# A nanobody against a Thermoprotei endonuclease, change by change

Let's begin with the surface our binder covers. The target is an endonuclease from Thermoprotei, possibly just one domain of it, and the patch combines strand residues, neighboring loops and a short piece of helix. It mixes charged side chains with aromatic and aliphatic ones.

Here is the target: MKEELTIKGEKILKRRRGWIIENEEIDLLIETEKYVYVIEVKLQPKHSHIGELLSKVDLVKKYFPEKDVKPILIGSLIGKEIVSYAVSKGVEVY

And here is the starting nanobody: DVQLQESGGGLVQAGGSLRLSCAASGSLSEADEAGWWRQAPGKEREFVARIDDDGRTYLADSVKGRFTISIDSAENTLALQMNRLKPEDTAVYYCFAIYRREYWGQGTQVTVSS

This is the structural model for those sequences.
Amino acid sequence: MKEELTIKGEKILKRRRGWIIENEEIDLLIETEKYVYVIEVKLQPKHSHIGELLSKVDLVKKYFPEKDVKPILIGSLIGKEIVSYAVSKGVEVY
Amino acid sequence: DVQLQESGGGLVQAGGSLRLSCAASGSLSEADEAGWWRQAPGKEREFVARIDDDGRTYLADSVKGRFTISIDSAENTLALQMNRLKPEDTAVYYCFAIYRREYWGQGTQVTVSS
């Protein structure tokens, strides 16, 4: 479930879905005036999905050198262990 | 499939200028992003500049104030104007465009002599 109107109260400037750069598919990229969010939606994420998301953030940073790029994980069945791991790596979880 | 072809590279003395062009087989006005990367010998490629579908431009800190990126809609070409060139700008320059998937040109050599 995603709200298209705002993200964290920030006005959305650009929204890109399914971008493929360097053979990596970015589920959803949202640019606001402050940040670029790299968003992954996984029903039941595992540790490897967190690593993949962080790697995608590194790719996106190369194209958006002027803004901070932030990872967001969205899921339905996110285990407590996975949430703790994601948060320890700076990934917001919803 | 979109095909991209760079031109305009060459040898120039430091302080000089070059203008690179990138011809696209698809309409650049329909691209999400278009831009340039470069790769010096023995180094990883690095971002140079991009222009988005709203016409906003973004340049790497190392080229700000010296390089300008633009699209000529009538000719359907992406351009990179490079002024006050430095030996550090020596590289193969690649154009790219993203329509949903990223496409790359074959590259054009720019050599800046001291």
């Amino acid at each position: 479930m995603k709200e298209e109107l705002t993200i964290k109260g920030e006005k959305i400037l650009k929204r890109r879905r399914g971008w493929i750069i360097e053979n990596e598919e970015i589920d959803l990229l949202i640019e606001t005036e402050k940040y670029v969010y790299v968003i992954e939606v996984k029903l039941q994420p595992k540790h490897s999905h967190i690593g993949e998301l962080l790697s995608k953030v590194d790719l996106v940073k190369k194209y958006f050198p002027e803004k901070d790029v932030k990872p967001i994980l969205i899921g339905s069945l996110i285990g407590k262990e996975i949430v703790s791991y994601a948060v320890s790596k700076g990934v917001e979880v919803y | 499939d979109v095909q991209l072809q760079e031109s305009g590279g060459g040898l120039v003395q430091a302080g000089g200028s070059l203008r690179l062009s990138c011809a696209a087989s698809g309409s650049l006005s329909e691209a999400d992003e278009a831009g340039w990367w470069r790769q010096a010998p023995g180094k990883e490629r690095e971002f140079v500049a991009r222009i988005d579908d709203d016409g906003r431009t973004y340049l790497a800190d190392s080229v700000k104030g010296r390089f300008t990126i633009s699209i000529d809609s009538a000719e359907n070409t992406l351009a990179l104007q490079m002024n006050r060139l430095k030996p550090e700008d020596t590289a193969v320059y690649y154009c790219f465009a993203i329509y949903r998937r990223e496409y790359w040109g074959q590259g054009t050599q720019v050599t800046v002599s001291s």

Residues are numbered sequentially along each chain, without an antibody numbering scheme. Every structure and every shift in binding you will hear about is computed, and none has been confirmed by measurement. Each variant is built from, and compared with, the best design so far, which I'll call the template.

## 1. R100→E

We evaluate R100→E, in the binder's CDR3, and the predicted verdict is strongly detrimental. The arginine lies against target G18, hydrogen-bonds to its backbone and forms a salt bridge with target E25, while its own main chain pairs with target I20. Glutamate gives no reliable model of the complex. Plausibly, it turns the attraction to E25 into repulsion.

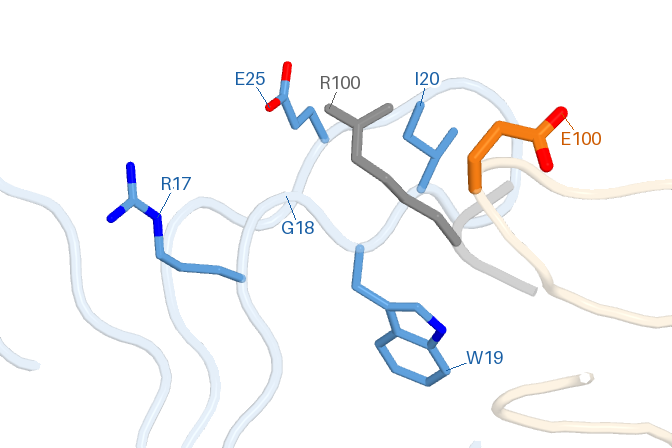
R100→E beside target R17, G18, W19, I20 and E25, with the old side chain gray, the new one orange and the target's residues blue. Throughout, dashed lines are the polar contacts of just the one model drawn; the description keeps to bonds found in a majority of the models.

## 2. R100→G

If you make R100→G, predicted binding goes down sharply. Again the binder finds no convincing placement. Glycine brings no negative charge, so repulsion cannot be the whole story at this position. It leaves no side chain to meet target G18, and it may make the main chain that pairs with I20 too flexible.

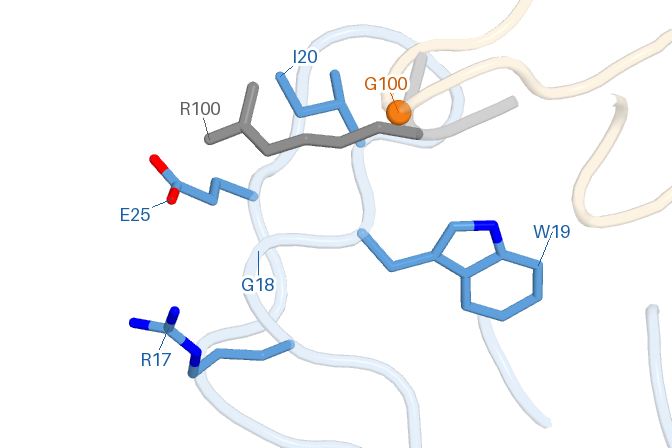
R100→G with target R17, G18, W19, I20 and E25.

## 3. D53→T

We try D53→T in CDR2, and binding drops steeply, according to the model. The aspartate forms salt bridges with target K14 and R16. Threonine is polar but neutral, so it cannot replace that pairing. The variant's geometry is too uncertain to inspect, but the lost charge is the natural suspect.

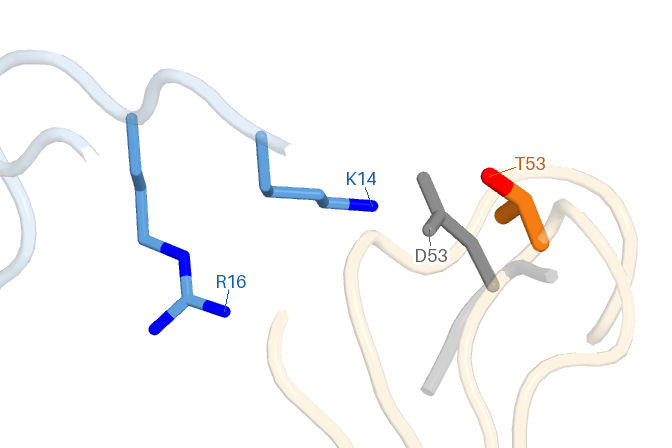
D53→T with target K14 and R16.

## 4. D32→L

The modeling suggests that D32→L, in CDR1, greatly loosens binding relative to the template. The aspartate rests against target R16 and W19, hydrogen-bonds to W19 and makes a backbone hydrogen bond with R16. With leucine, no dependable complex emerges. Its shape is similar, but it cannot accept a side-chain hydrogen bond, which probably matters here.

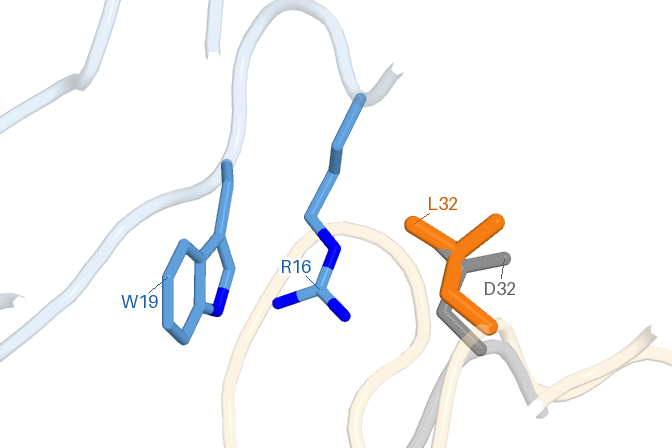
D32→L with target R16 and W19.

## 5. R100→H and E102→L

We evaluate R100→H together with E102→L, both in CDR3, and the predicted verdict is beneficial. Histidine gives up the salt bridge with target E25, keeps the hydrogen bonds to the backbones of G18 and I20, and adds packing against I20. At binder position 102, glutamate's hydrogen bonds to target Y63 and the E22 backbone disappear. Leucine instead nestles against both I21 and Y63, with the main-chain pairing to I20 intact. Elsewhere, binder E33 now sits near the like charge of target E31.

A nonpolar side chain seems a good match for I21 and Y63, but the changes arrive together, so we cannot credit either alone. This variant becomes the template.

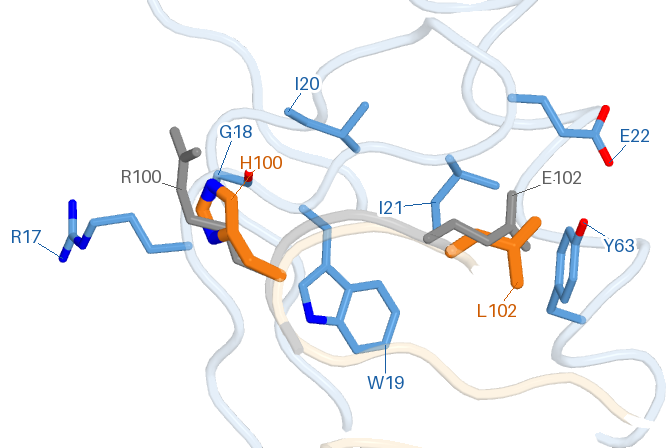
R100→H and E102→L with target R17, G18, W19, I20, I21, E22 and Y63.

## 6. D54→Y

If you make D54→Y in CDR2, expected binding falls a long way. Tyrosine still touches target K14, as the aspartate does, but the salt bridge is gone. Binder E33 picks up a salt bridge with K14, and binder H100 loses its packing against target I20. Apparently, neither an aromatic ring nor a charge supplied from elsewhere makes up for this aspartate.

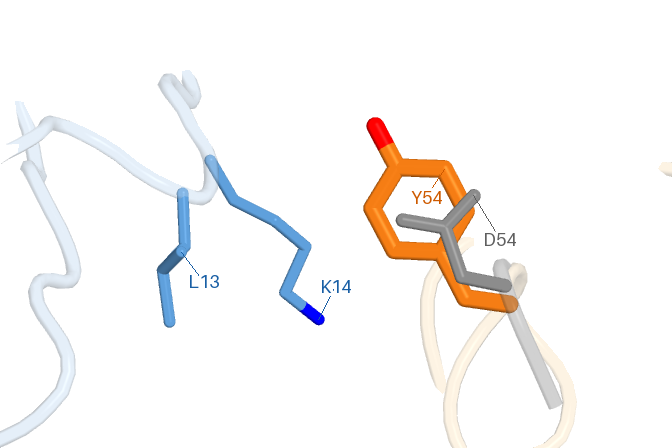
D54→Y with target L13 and K14.

## 7. L102→T

We try L102→T, and modeled binding drops. Threonine preserves the main-chain pairing with target I20 and adds a hydrogen bond to that backbone. However, leucine's packing against I21 and Y63 is lost, and binder I98 also lets go of I21. The extra hydrogen bond seems poor compensation for a disrupted hydrophobic cluster.

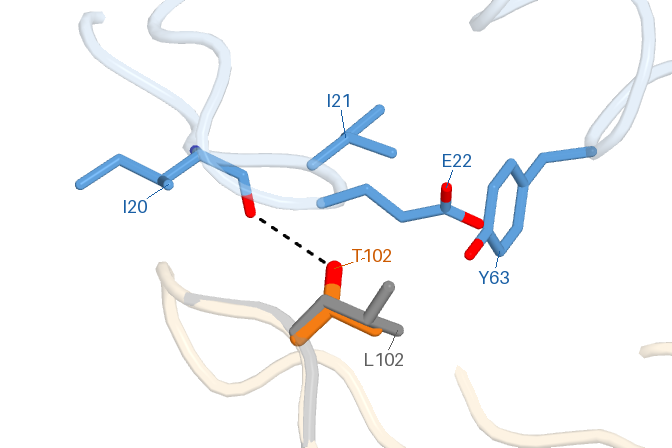
L102→T with target I20, I21, E22 and Y63.

## 8. I98→V and Y99→V

The modeling suggests that I98→V with Y99→V, both in CDR3, loosens binding considerably. In the template, I98 lies against target W19 and I21, while Y99 only grazes W19. The double variant cannot be placed with confidence. Shortening I98 might leave a gap, or Y99 might support the loop's shape; this pair cannot tell us which change is responsible.

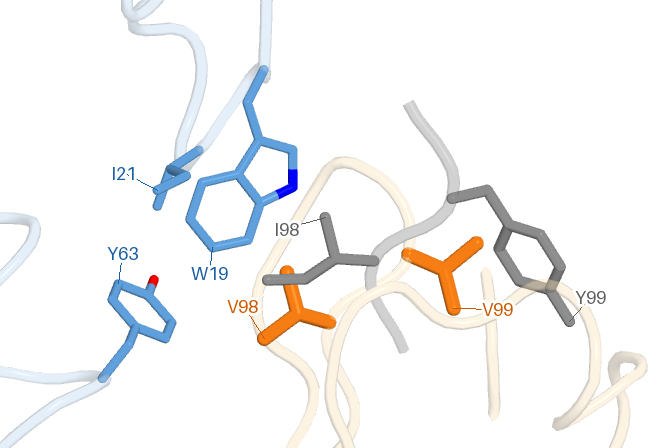
I98→V and Y99→V with target W19, I21 and Y63.

## 9. D32→Y

We evaluate D32→Y, and the predicted verdict is heavily detrimental. In this template, the aspartate has a salt bridge with target R16 as well as its hydrogen bonds and packing with R16 and W19. Tyrosine yields no trustworthy complex. Taken with the leucine result, that suggests the site prefers a small, negative side chain to a nonpolar or aromatic one.

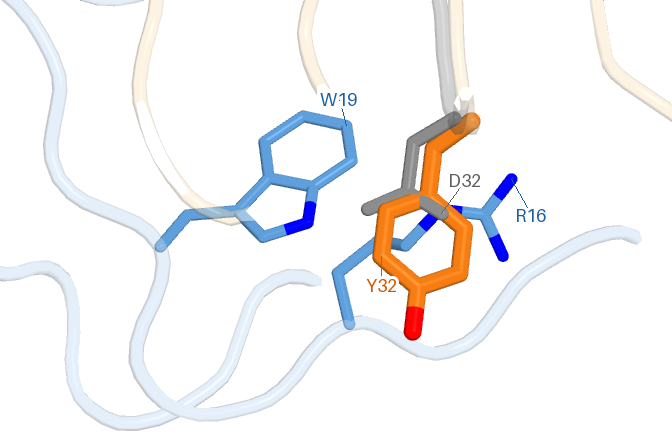
D32→Y with target R16 and W19.

## 10. H100→Y

If you make H100→Y, computed binding goes far down. Histidine fits against target G18 and I20 and hydrogen-bonds to their backbones, whereas tyrosine leaves the binding geometry unresolved. Size alone is an unlikely explanation, since the long arginine is accommodated here. Perhaps this rigid ring cannot present its hydrogen-bond donor to G18.

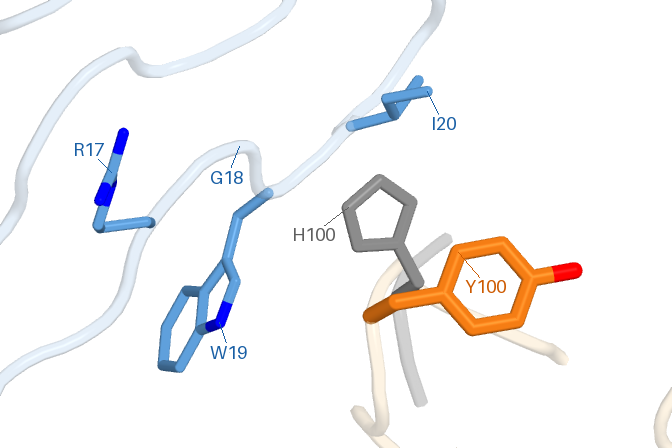
H100→Y with target R17, G18, W19 and I20.

## 11. Y58→D

We try Y58→D in CDR2, and binding plunges, according to the model. The tyrosine leans on target E66. We have no reliable structure with aspartate, but it would put a negative charge beside that glutamate, so repulsion is a reasonable inference.

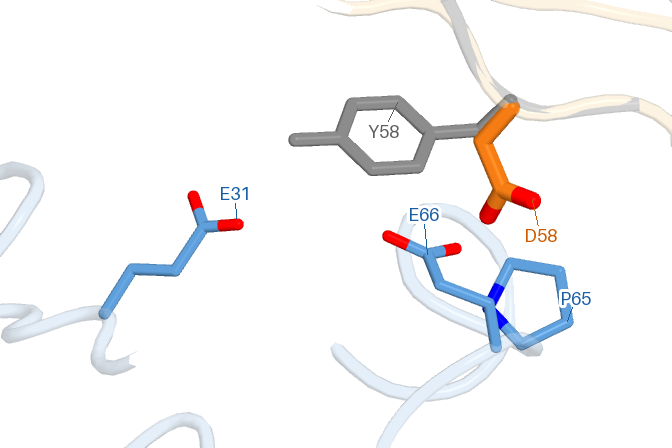
Y58→D, laid onto the template's pose, with target E31, P65 and E66.

## 12. D53→Y and D54→R

The modeling suggests that D53→Y with D54→R loosens binding severely. The template's D53 pairs with target K14 and R16, and its D54 with K14. This variant, which has no credible docked arrangement, removes both acids and brings a positive charge toward a positive patch. We cannot divide the blame, although losing either aspartate alone has already been costly.

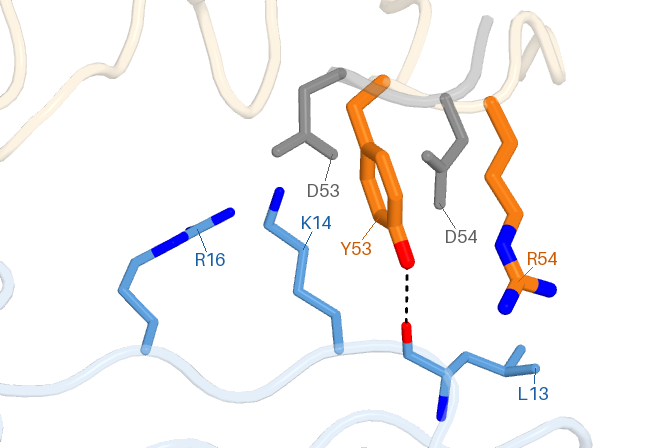
D53→Y and D54→R with target L13, K14 and R16.

## 13. E33→M

We evaluate E33→M in CDR1, and the predicted verdict is beneficial. The glutamate forms a salt bridge with target R16 and touches W19, but it also sits near the negative target E31. Methionine gives up the salt bridge, escapes that like-charge pairing and reaches F64 as well as W19. A flexible, nonpolar side chain probably suits these aromatic neighbors better.

The surroundings adjust too. Binder R56 gains a salt bridge with target E31 and exchanges one positive neighbor, target K14, for another, K67. Binder D52 leaves K14 and comes near E31, and binder D32 loses its backbone hydrogen bond with R16. The gain may therefore reflect more than local packing. We carry M33 forward in the template.

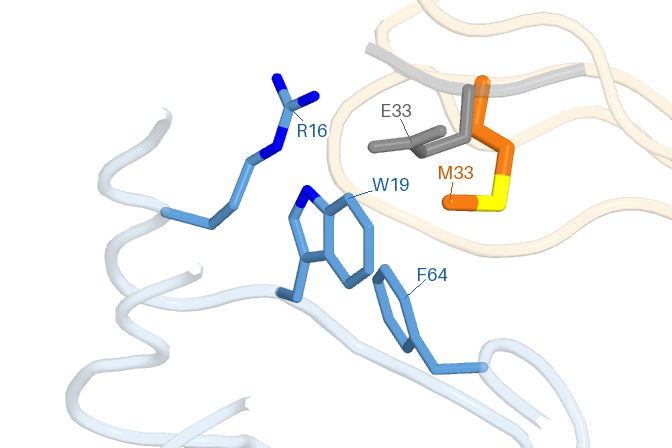
E33→M with target R16, W19 and F64.

## 14. D53→E

If you make D53→E, predicted binding stays about where it is. Glutamate retains the salt bridges with target K14 and R16 and adds packing against K14, which binder D54 in turn loses. Set beside threonine, this suggests that charge matters more here than exact length. The template keeps D53.

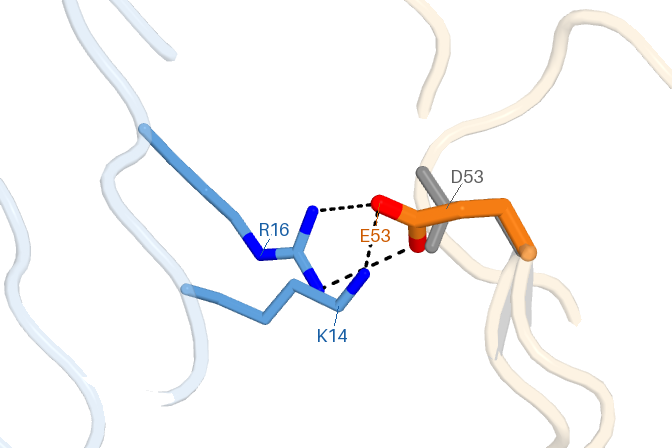
D53→E with target K14 and R16.

## 15. H100→N

We try H100→N, and modeled binding holds roughly steady. Asparagine loses histidine's packing against target G18 and I20 but preserves the hydrogen bonds to their backbones. Arginine, histidine and asparagine can all donate a hydrogen bond to G18; glutamate and glycine lack a side-chain donor, and tyrosine's may be misplaced. That is a plausible common thread. H100 stays in the template.

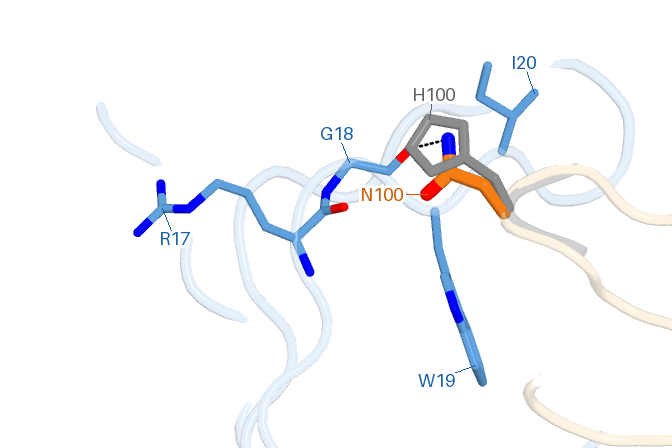
H100→N with target R17, G18, W19 and I20.

## 16. L102→K

The modeling suggests that L102→K loosens binding drastically. Leucine sits against target I21 and Y63, and with lysine no believable complex forms. Burying a positive charge there may be expensive. The original glutamate is charged too, but it finds hydrogen bonds to Y63 and the E22 backbone that lysine may be unable to reproduce.

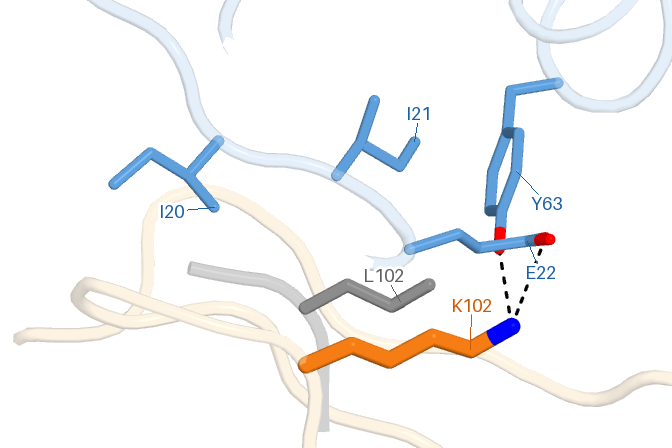
L102→K with target I20, I21, E22 and Y63.

## 17. Y58→V

We evaluate Y58→V, and the predicted verdict is beneficial. Valine rests against target E66 just as tyrosine does, so the contacts do not explain the gain. With the aspartate result in mind, we can infer that the ring is dispensable, while a negative charge is unwelcome. V58 joins the template.

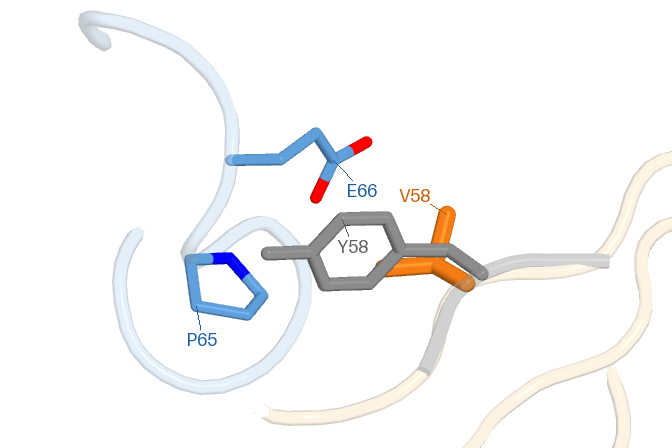
Y58→V with target P65 and E66.

## What this target wants

The best design overall carries E33→M, Y58→V, R100→H and E102→L. It is predicted to bind far better than the starting nanobody, with moderate confidence in the modeled interface.

Here is its sequence: DVQLQESGGGLVQAGGSLRLSCAASGSLSEADMAGWWRQAPGKEREFVARIDDDGRTVLADSVKGRFTISIDSAENTLALQMNRLKPEDTAVYYCFAIYHRLYWGQGTQVTVSS

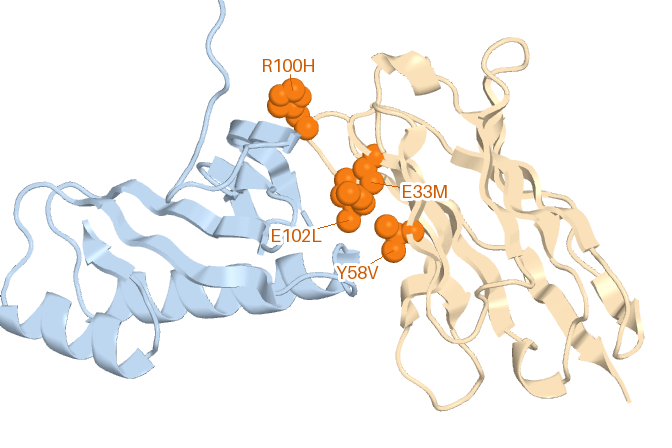
The whole final complex, with the target pale blue, the binder pale orange and the side chains that differ from the start as orange spheres.

The predictions favor acids facing target K14 and R16: aspartate at binder positions 32 and 54, and aspartate or glutamate at 53. Toward target W19, I21, Y63 and F64, they favor nonpolar side chains, namely the binder's M33, I98 and L102, although I98 is only ever changed together with Y99. Binder W37, F47, R50 and F96 also meet the region around target Y63, but remain untested.

In CDR3, the models favor keeping the main chain at 100 and 102 paired with target I20. Histidine or asparagine suits position 100, although H100's hydrogen bond to G18 is absent from the final model. At 58, beside target E66, they prefer the small, neutral valine.

What the predictions advise against is removing the acids at 32, 53 or 54, putting glutamate, glycine or tyrosine at 100, using threonine or lysine at 102, shrinking 98 and 99 together, or placing aspartate at 58.